# A minibinder against a Thalassococcus cupin domain

Target sequence: MRVENRNHAPDGNIGAGFESNLVSIEGDKGGFDMDAIVKRFQTGKLDMEGFEPFHYEEPDTGAQAFGEITTVRMEGSSGQVLAVGLWRVAEDTTSPVYSSQLGDETFVVLEGSVDIEDLDTGQTHSFGVGDIVSWSKGMRTRWTIHAPFKKFVVVAGT

Starting binder sequence: MLSFFFSGAGIESQINYIILMFYQFYGAKSTKSLRNPDTVKEKIKKLKETLDELNKAEDTEENERRRRIQESKIRLAERLYELLKEQ

Backbone model:
């Protein structure tokens, strides 16, 4: 069911007397355009579907594929990168190098766990359900997935 | 306001960002083809045909999300087309 929102600004009730104003009739379909409502709130569910292969490109190793992604939002209000969605991996595996070339990444683990090696320091960190992680664009990582794995993710462009 | 264009970022950087978004988020198979404006124009046509099909689907929360994401893809592709034409 579509949500109706009629934002009428009554102009004729100003001042000491009433003026008869012609009410400009907004097109019913235009005034209730779902696209306008969606832009104000862009929503999804943690169990939503529509996953597609996740691809990325790394400076040293080129085109890569790892996991699947489904999205709630792809751009911010000024047209900048603001990607929001879910990412998953169904089976135990270890990633190619990943450095989040679109922006800074924040995620919370929803299912499973992951060991993330920081390839610049050699240190490995482990994250499981409920952990919130924020890491910077360009940090070179390798992910070892303990499946089934799912994370909620936001990538903020710079 | 100016974050969309990046401080000092040229047209090429903006093109690269949009191509990478398509490659990362919806399974584009090649980044090279997205540098050809004729190819991007054809992609926009196909994206709009898919939106027309999505608009016929049931009005569920999931289908509304899919329609919204499809509209975002179209906007990004149209912006990419305009940037490529400026080169």
């Amino acid at each position: 069911m579509r949500v109706e929102n009629r934002n009428h600004a009554p102009d004729g009730n100003i001042g000491a007397g009433f003026e008869s104003n012609l009410v400009s009739i907004e097109g019913d379909k235009g005034g209730f355009d779902m696209d306008a409502i969606v832009k104000r709130f862009q929503t999804g569910k943690l169990d939503m579907e529509g996953f597609e292969p996740f691809h990325y490109e790394e400076p040293d190793t080129g085109a890569q594929a790892f996991g699947e992604i489904t999205t709630v939002r792809m751009e911010g209000s000024s047209g900048q990168v603001l990607a929001v969605g879910l990412w998953r991996v169904a089976e135990d595996t270890t990633s190619p190098v990943y450095s989040s070339q679109l922006g800074d990444e924040t995620f919370v683990v929803l299912e499973g766990s992951v060991d993330i090696e920081d390839l610049d320091t050699g240190q490995t960190h482990s994250f499981g359900v409920g952990d919130i992680v924020s890491w910077s664009k360009g940090m070179r990582t390798r992910w070892t997935i303990h499946a089934p794995f799912k994370k909620f993710v936001v990538v903020a462009g710079t | 306001m100016l974050s969309f264009f990046f401080s000092g970022a040229g047209i090429e950087s903006q093109i690269n960002y949009i191509i990478l978004m398509f490659y990362q988020f919806y399974g584009a198979k090649s980044t090279k083809s997205l540098r050809n404006p004729d190819t991007v124009k054809e992609k926009i046509k196909k994206l709009k045909e898919t939106l027309d099909e999505l608009n016929k689907a049931e009005d569920t929360e999931e289908n509304e999300r899919r329609r919204r994401i499809q509209e975002s893809k179209i906007r990004l592709a149209e912006r990419l087309y305009e940037l490529l034409k400026e080169q």

The target was the (S)-ureidoglycine aminohydrolase cupin domain-containing protein of Thalassococcus sp. S3, and the binder had 87 residues. The binder's first helix lay against a largely hydrophobic patch formed by target Phe54, Ile69, Met74, Val81, Ala83 and Leu102, reaching the strand from His55 to Glu57. Its fourth helix followed target Thr70 through Glu75 and the loops around Thr43 and Met48.

Every structure and binding outcome here was computed, and none was measured.

## 1. Position 21

Relative to the starting design, phenylalanine in place of Met21 was predicted to bind better. Both side chains, in the first helix, rested on target Met74, Val81 and Leu102, so the rigid ring may simply have filled this greasy patch better. The binder also shifted, its Gln24 gaining a backbone hydrogen bond with target His55. This mutant became the best design so far.

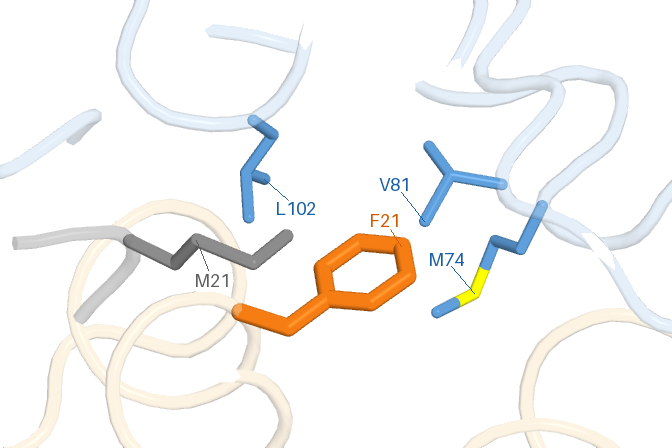
Phenylalanine (orange) in place of binder Met21 (gray), with target Met74, Val81 and Leu102 (blue). The close-ups each come from a single predicted structure, whose polar contacts are dashed; the discussion ignores those that don't recur across predictions.

## 2. Position 65

With tyrosine in place of Arg65, predicted binding was far weaker. From the fourth helix, arginine had leaned on target Met48 and Val72 and hydrogen-bonded to Thr70 and the backbones of Glu49 and Thr71. Tyrosine presumably could not reproduce that network, although the mutant gave no reliable pose to inspect.

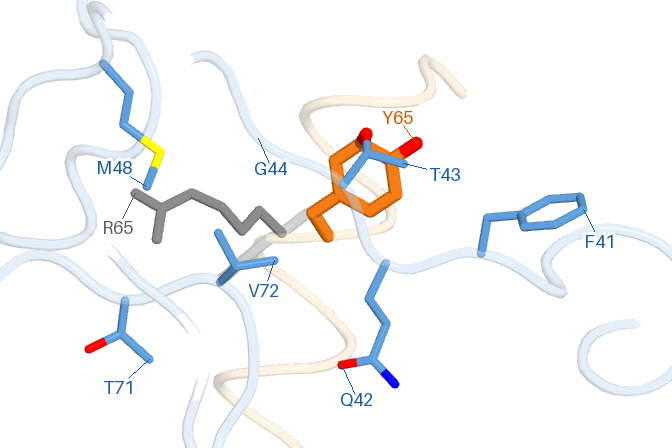
Tyrosine in place of binder Arg65, near target Met48, Thr71 and Val72.

## 3. Positions 25, 44 and 52

Tryptophan in place of Phe25, leucine in place of Ile44 and asparagine in place of Asp52 together made little difference to modelled binding, and were not kept. Tryptophan retained the first helix's contacts with target Phe54, Ile69 and Ala83, exchanging Leu102 for Thr71 and Val84. In the third helix, position 44 stayed clear of the target, while asparagine lost aspartate's backbone bonds to target Asn21 and Leu22. Gains and losses may have cancelled.

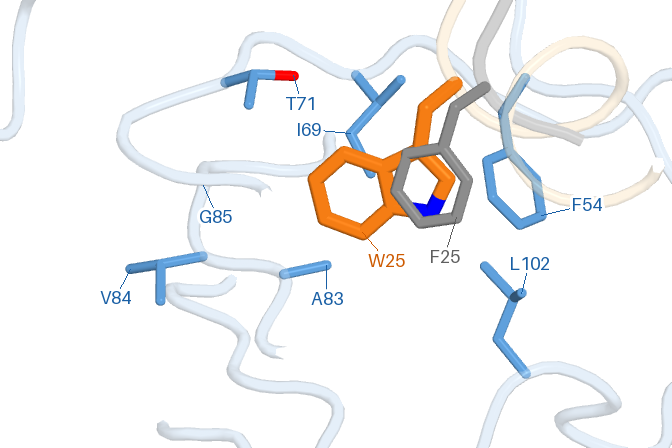
Tryptophan in place of binder Phe25, among target Phe54, Ile69, Thr71, Ala83, Val84 and Leu102.

## 4. Positions 17, 66 and 69

Predicted affinity declined with phenylalanine in place of Tyr17, proline in place of Arg66 and leucine in place of Ile69, and the pose became uncertain. Tyr17 had hydrogen-bonded to the backbone of target Leu102, Arg66 had touched target Pro10, and Ile69 had covered target Thr71, Arg73 and Met74. Losing a hydroxyl, kinking the fourth helix or reshaping its packing could each have been responsible.

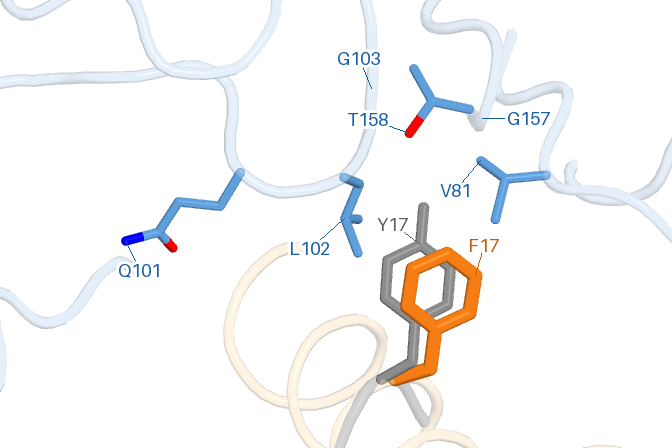
Phenylalanine in place of binder Tyr17, laid onto the earlier pose near target Val81 and Leu102.

## 5. Positions 23, 38 and 76

Computed binding rose with serine in place of Tyr23, glutamate in place of Asp38 and isoleucine in place of Leu76, and all three were carried forward. Tyrosine had spread over target His55, Tyr56, Glu57 and Ala63, whereas serine only grazed His55. Position 38 made no lasting contact. In the fourth helix, isoleucine packed against target Glu75, where leucine had merely brushed Met74. No single substitution could be credited, and the contacts did not readily explain the gain.

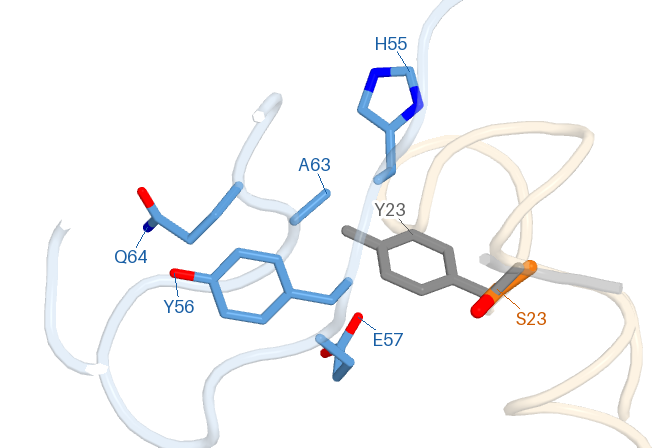
Serine in place of binder Tyr23, beside target His55, Tyr56, Glu57 and Ala63.

## 6. Position 29

Modelled engagement of the target was essentially unchanged with isoleucine in place of Lys29. Neither side chain at this loop position held onto the target, and lysine stayed.

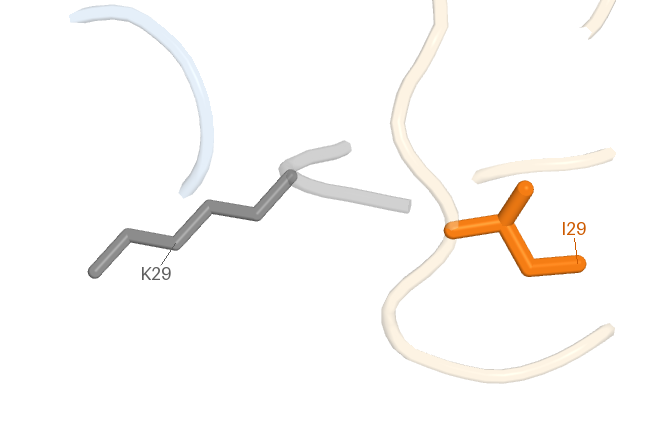
Isoleucine in place of binder Lys29, with the old binder laid onto the new pose and no target residue close enough to draw.

## 7. Position 65

Against the best design so far, glutamine in place of Arg65 was predicted to bind far worse. Glutamine kept the bond to the backbone of target Thr71 but lost Met48, Glu49 and Thr70, and binder Arg68 let go of target Thr43. Polarity alone seemed insufficient where arginine offered length, charge and several hydrogen-bond donors.

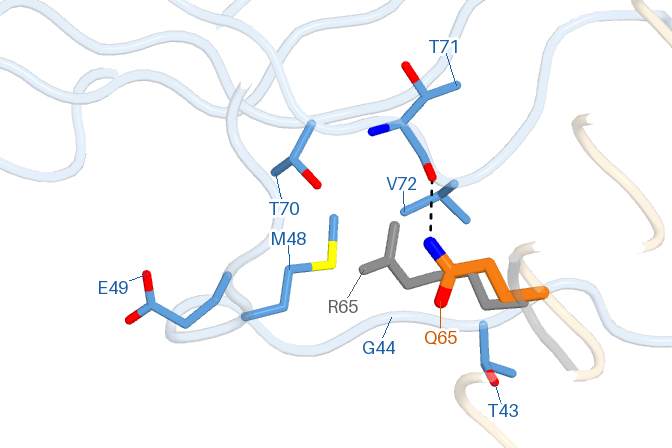
Glutamine in place of binder Arg65, with target Met48, Glu49, Thr70 and Thr71.

## 8. Position 23

With phenylalanine in place of Ser23, the binder was expected to bind more avidly, and this became the best design so far. The ring restored packing on target His55, Tyr56, Glu57 and Ala63, and binder Thr31 gained a hydrogen bond to Glu57. Covering this surface probably helped, though the earlier gain on removing tyrosine suggested that a ring was not essential. The two aromatics were never compared directly.

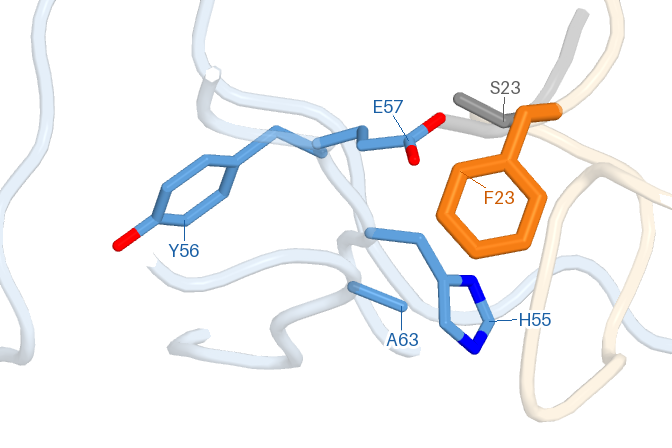
Phenylalanine in place of binder Ser23, with the old binder laid onto the new pose, beside target His55, Tyr56, Glu57 and Ala63.

## 9. Position 43

Leucine in place of Lys43 impaired predicted binding. Neither residue, in the third helix, made steady contact, so the effect was probably indirect. In the shifted pose, binder Phe21 lost target Val81 and binder Thr31 lost target Glu57, although other contacts formed.

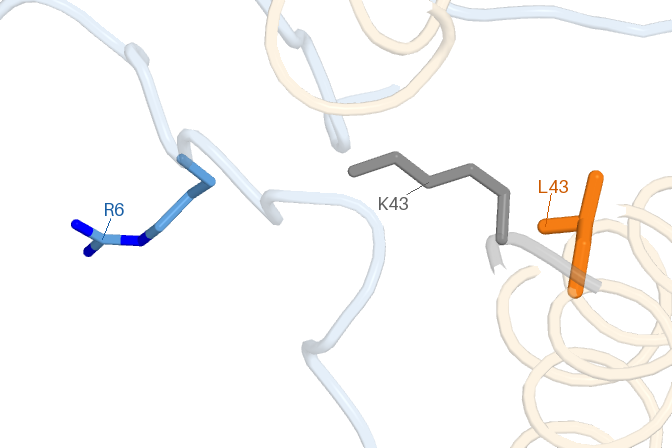
Leucine in place of binder Lys43, with target Arg6.

## 10. Positions 25, 47 and 65

Computed affinity fell steeply with tyrosine in place of Phe25, phenylalanine in place of Leu47 and leucine in place of Arg65, leaving no dependable pose. Phe25 had touched target Met74, while Leu47 had lain off the interface. Given the earlier single mutants, losing Arg65 was the likeliest cause, since a leucine side chain cannot hydrogen-bond, but the others may have contributed.

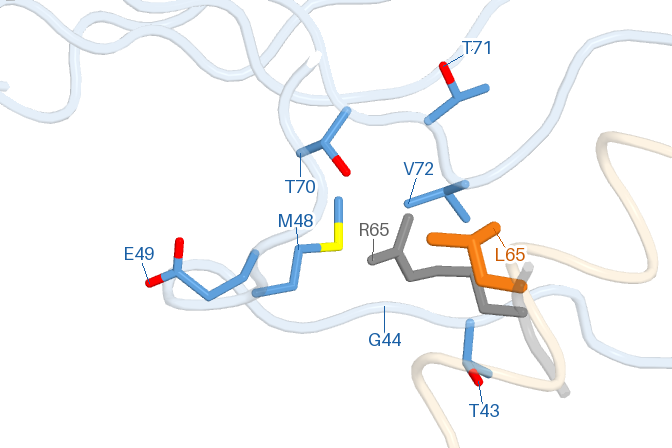
Leucine in place of binder Arg65, laid onto the earlier pose near target Met48, Glu49, Thr70 and Thr71.

## 11. Position 56

Predicted binding stayed about level with glutamine in place of Lys56, which was not retained. Neither reached the target consistently from the third helix. Binder Ile74 and Arg75 slipped off target Phe32 at little apparent cost.

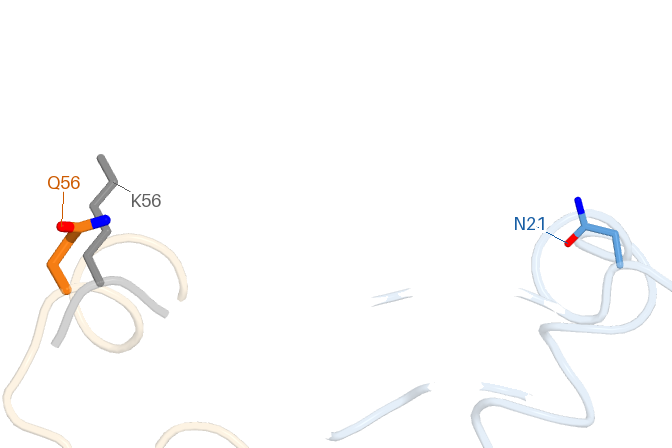
Glutamine in place of binder Lys56, with target Asn21.

## 12. Position 78

Modelled engagement waned with proline in place of Glu78. Glutamate had only skimmed target Phe32, and proline made no steady contact. Lacking a backbone amide hydrogen, proline may have distorted the fourth helix, consistent with binder Ser72 losing target Met74 and Glu75.

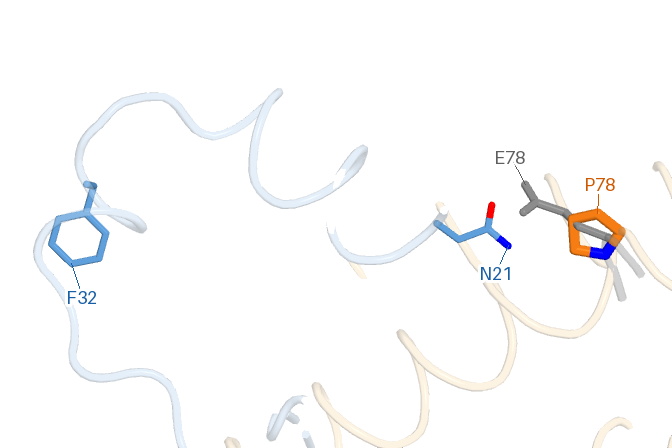
Proline in place of binder Glu78, with target Asn21 and Phe32.

## 13. Position 50

Compared with the best design so far, isoleucine in place of Thr50 was predicted to bind about the same. The extra hydrophobic bulk in the third helix found no stable partner on the target, and threonine stayed.

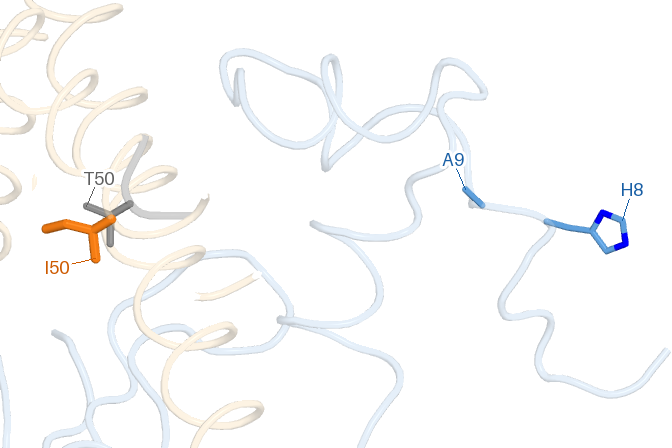
Isoleucine in place of binder Thr50, with target His8 and Ala9.

## 14. Position 26

With alanine in place of Tyr26, the binder was expected to bind more tightly, and the substitution was kept. Tyrosine had made no steady contact, and alanine only brushed target His55. The neighbouring binder Phe25, however, gained packing on target Ile69, Thr71 and Ala83. Removing bulk may have let the first helix seat better.

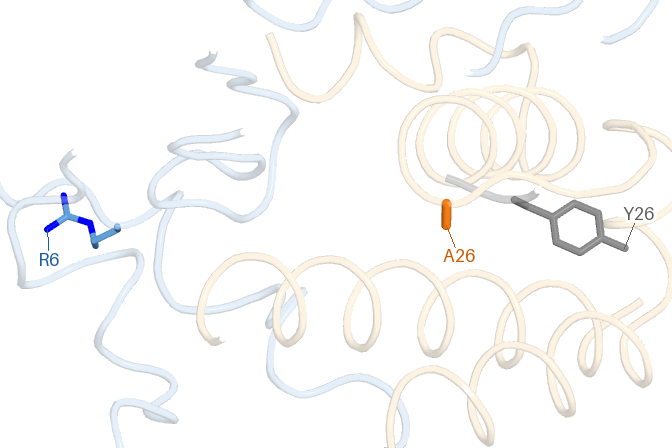
Alanine in place of binder Tyr26, with target Arg6.

## 15. Position 62

Arginine in place of Glu62 made little difference to predicted binding and was not adopted. Glutamate, in the fourth helix, had lightly touched target Met48, Glu49 and Gly50, while arginine grazed only Gly50. Curiously, binder Arg65 lost its bonds to target Glu49, Thr70 and Thr71 without penalty, so those bonds may not fully explain its value.

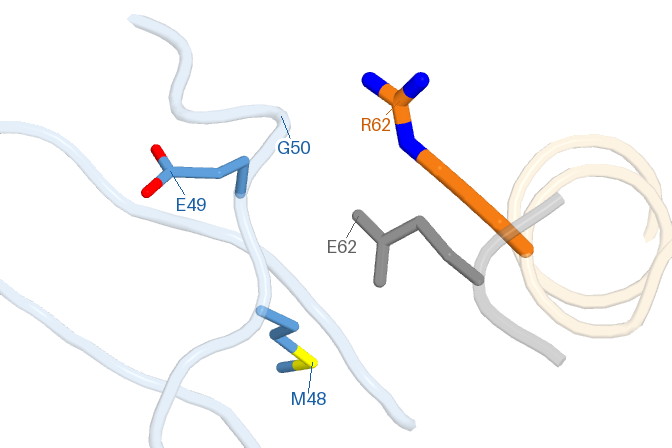
Arginine in place of binder Glu62, beside target Met48, Glu49 and Gly50.

## 16. Positions 17, 26 and 48

Predicted affinity dropped sharply with glycine in place of Tyr17, arginine in place of Ala26 and leucine in place of Lys48. Glycine gave up tyrosine's packing on target Val81 and its bond to Leu102, and may have loosened the first helix. Arginine and leucine found no steady partners, and binder Phe25 lost target Thr71 and Ala83. Either the missing ring or renewed bulk at position 26 could have mattered, but neither was isolated here.

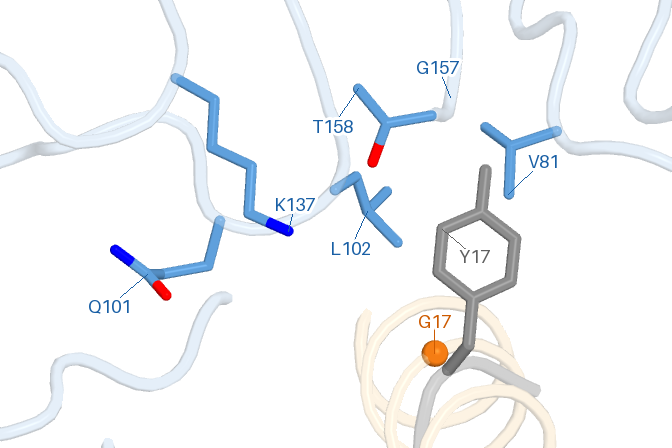
Glycine in place of binder Tyr17, near target Val81, Gln101 and Leu102.

## 17. Position 31

Computed binding held about level with serine in place of Thr31, and threonine stayed. Serine preserved the second helix's hydrogen bonds to target Glu57 while losing the packing, suggesting that threonine's methyl group added little.

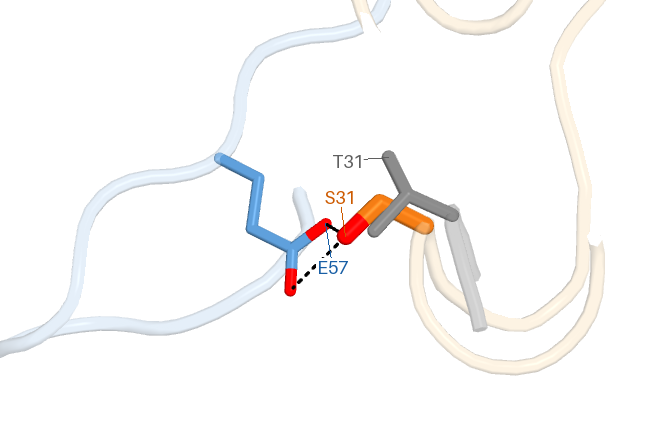
Serine in place of binder Thr31, beside target Glu57.

## What this target wants from a binder

The best design overall came from mutant 14, carrying Phe21, Phe23, Ala26, Glu38 and Ile76. It had a confidently modelled interface and was predicted to bind far better than the starting design.

Final binder sequence: MLSFFFSGAGIESQINYIILFFFQFAGAKSTKSLRNPETVKEKIKKLKETLDELNKAEDTEENERRRRIQESKIRIAERLYELLKEQ

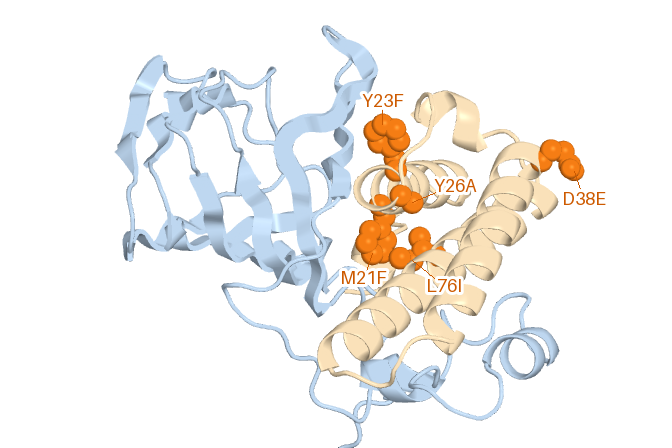
The final complex, with the target pale blue, the binder pale orange and side chains differing from the start as orange spheres.

On the binder's first helix, the predictions favored phenylalanine at 21 against target Met74, Val81 and Leu102, and phenylalanine over serine at 23 against His55 through Glu57. They also favored a small residue at 26, beside an aromatic at 25 facing target Ile69 and Ala83. Tyr17 looked worth keeping, though it was never changed alone. Either threonine or serine served at 31.

On the fourth helix, the clearest predicted preference was arginine at 65, facing target Met48, Glu49, Thr70 and Thr71. Binder Ile69 and Ile76 supplied packing, while Lys73 and Arg75 formed salt bridges with target Glu52 and Glu75 respectively, although none of these was tested alone.

The predictions argued against replacing Arg65 or putting proline in the fourth helix. Hydrophobic substitutions away from the interface brought no predicted gain and, at Lys43, a loss.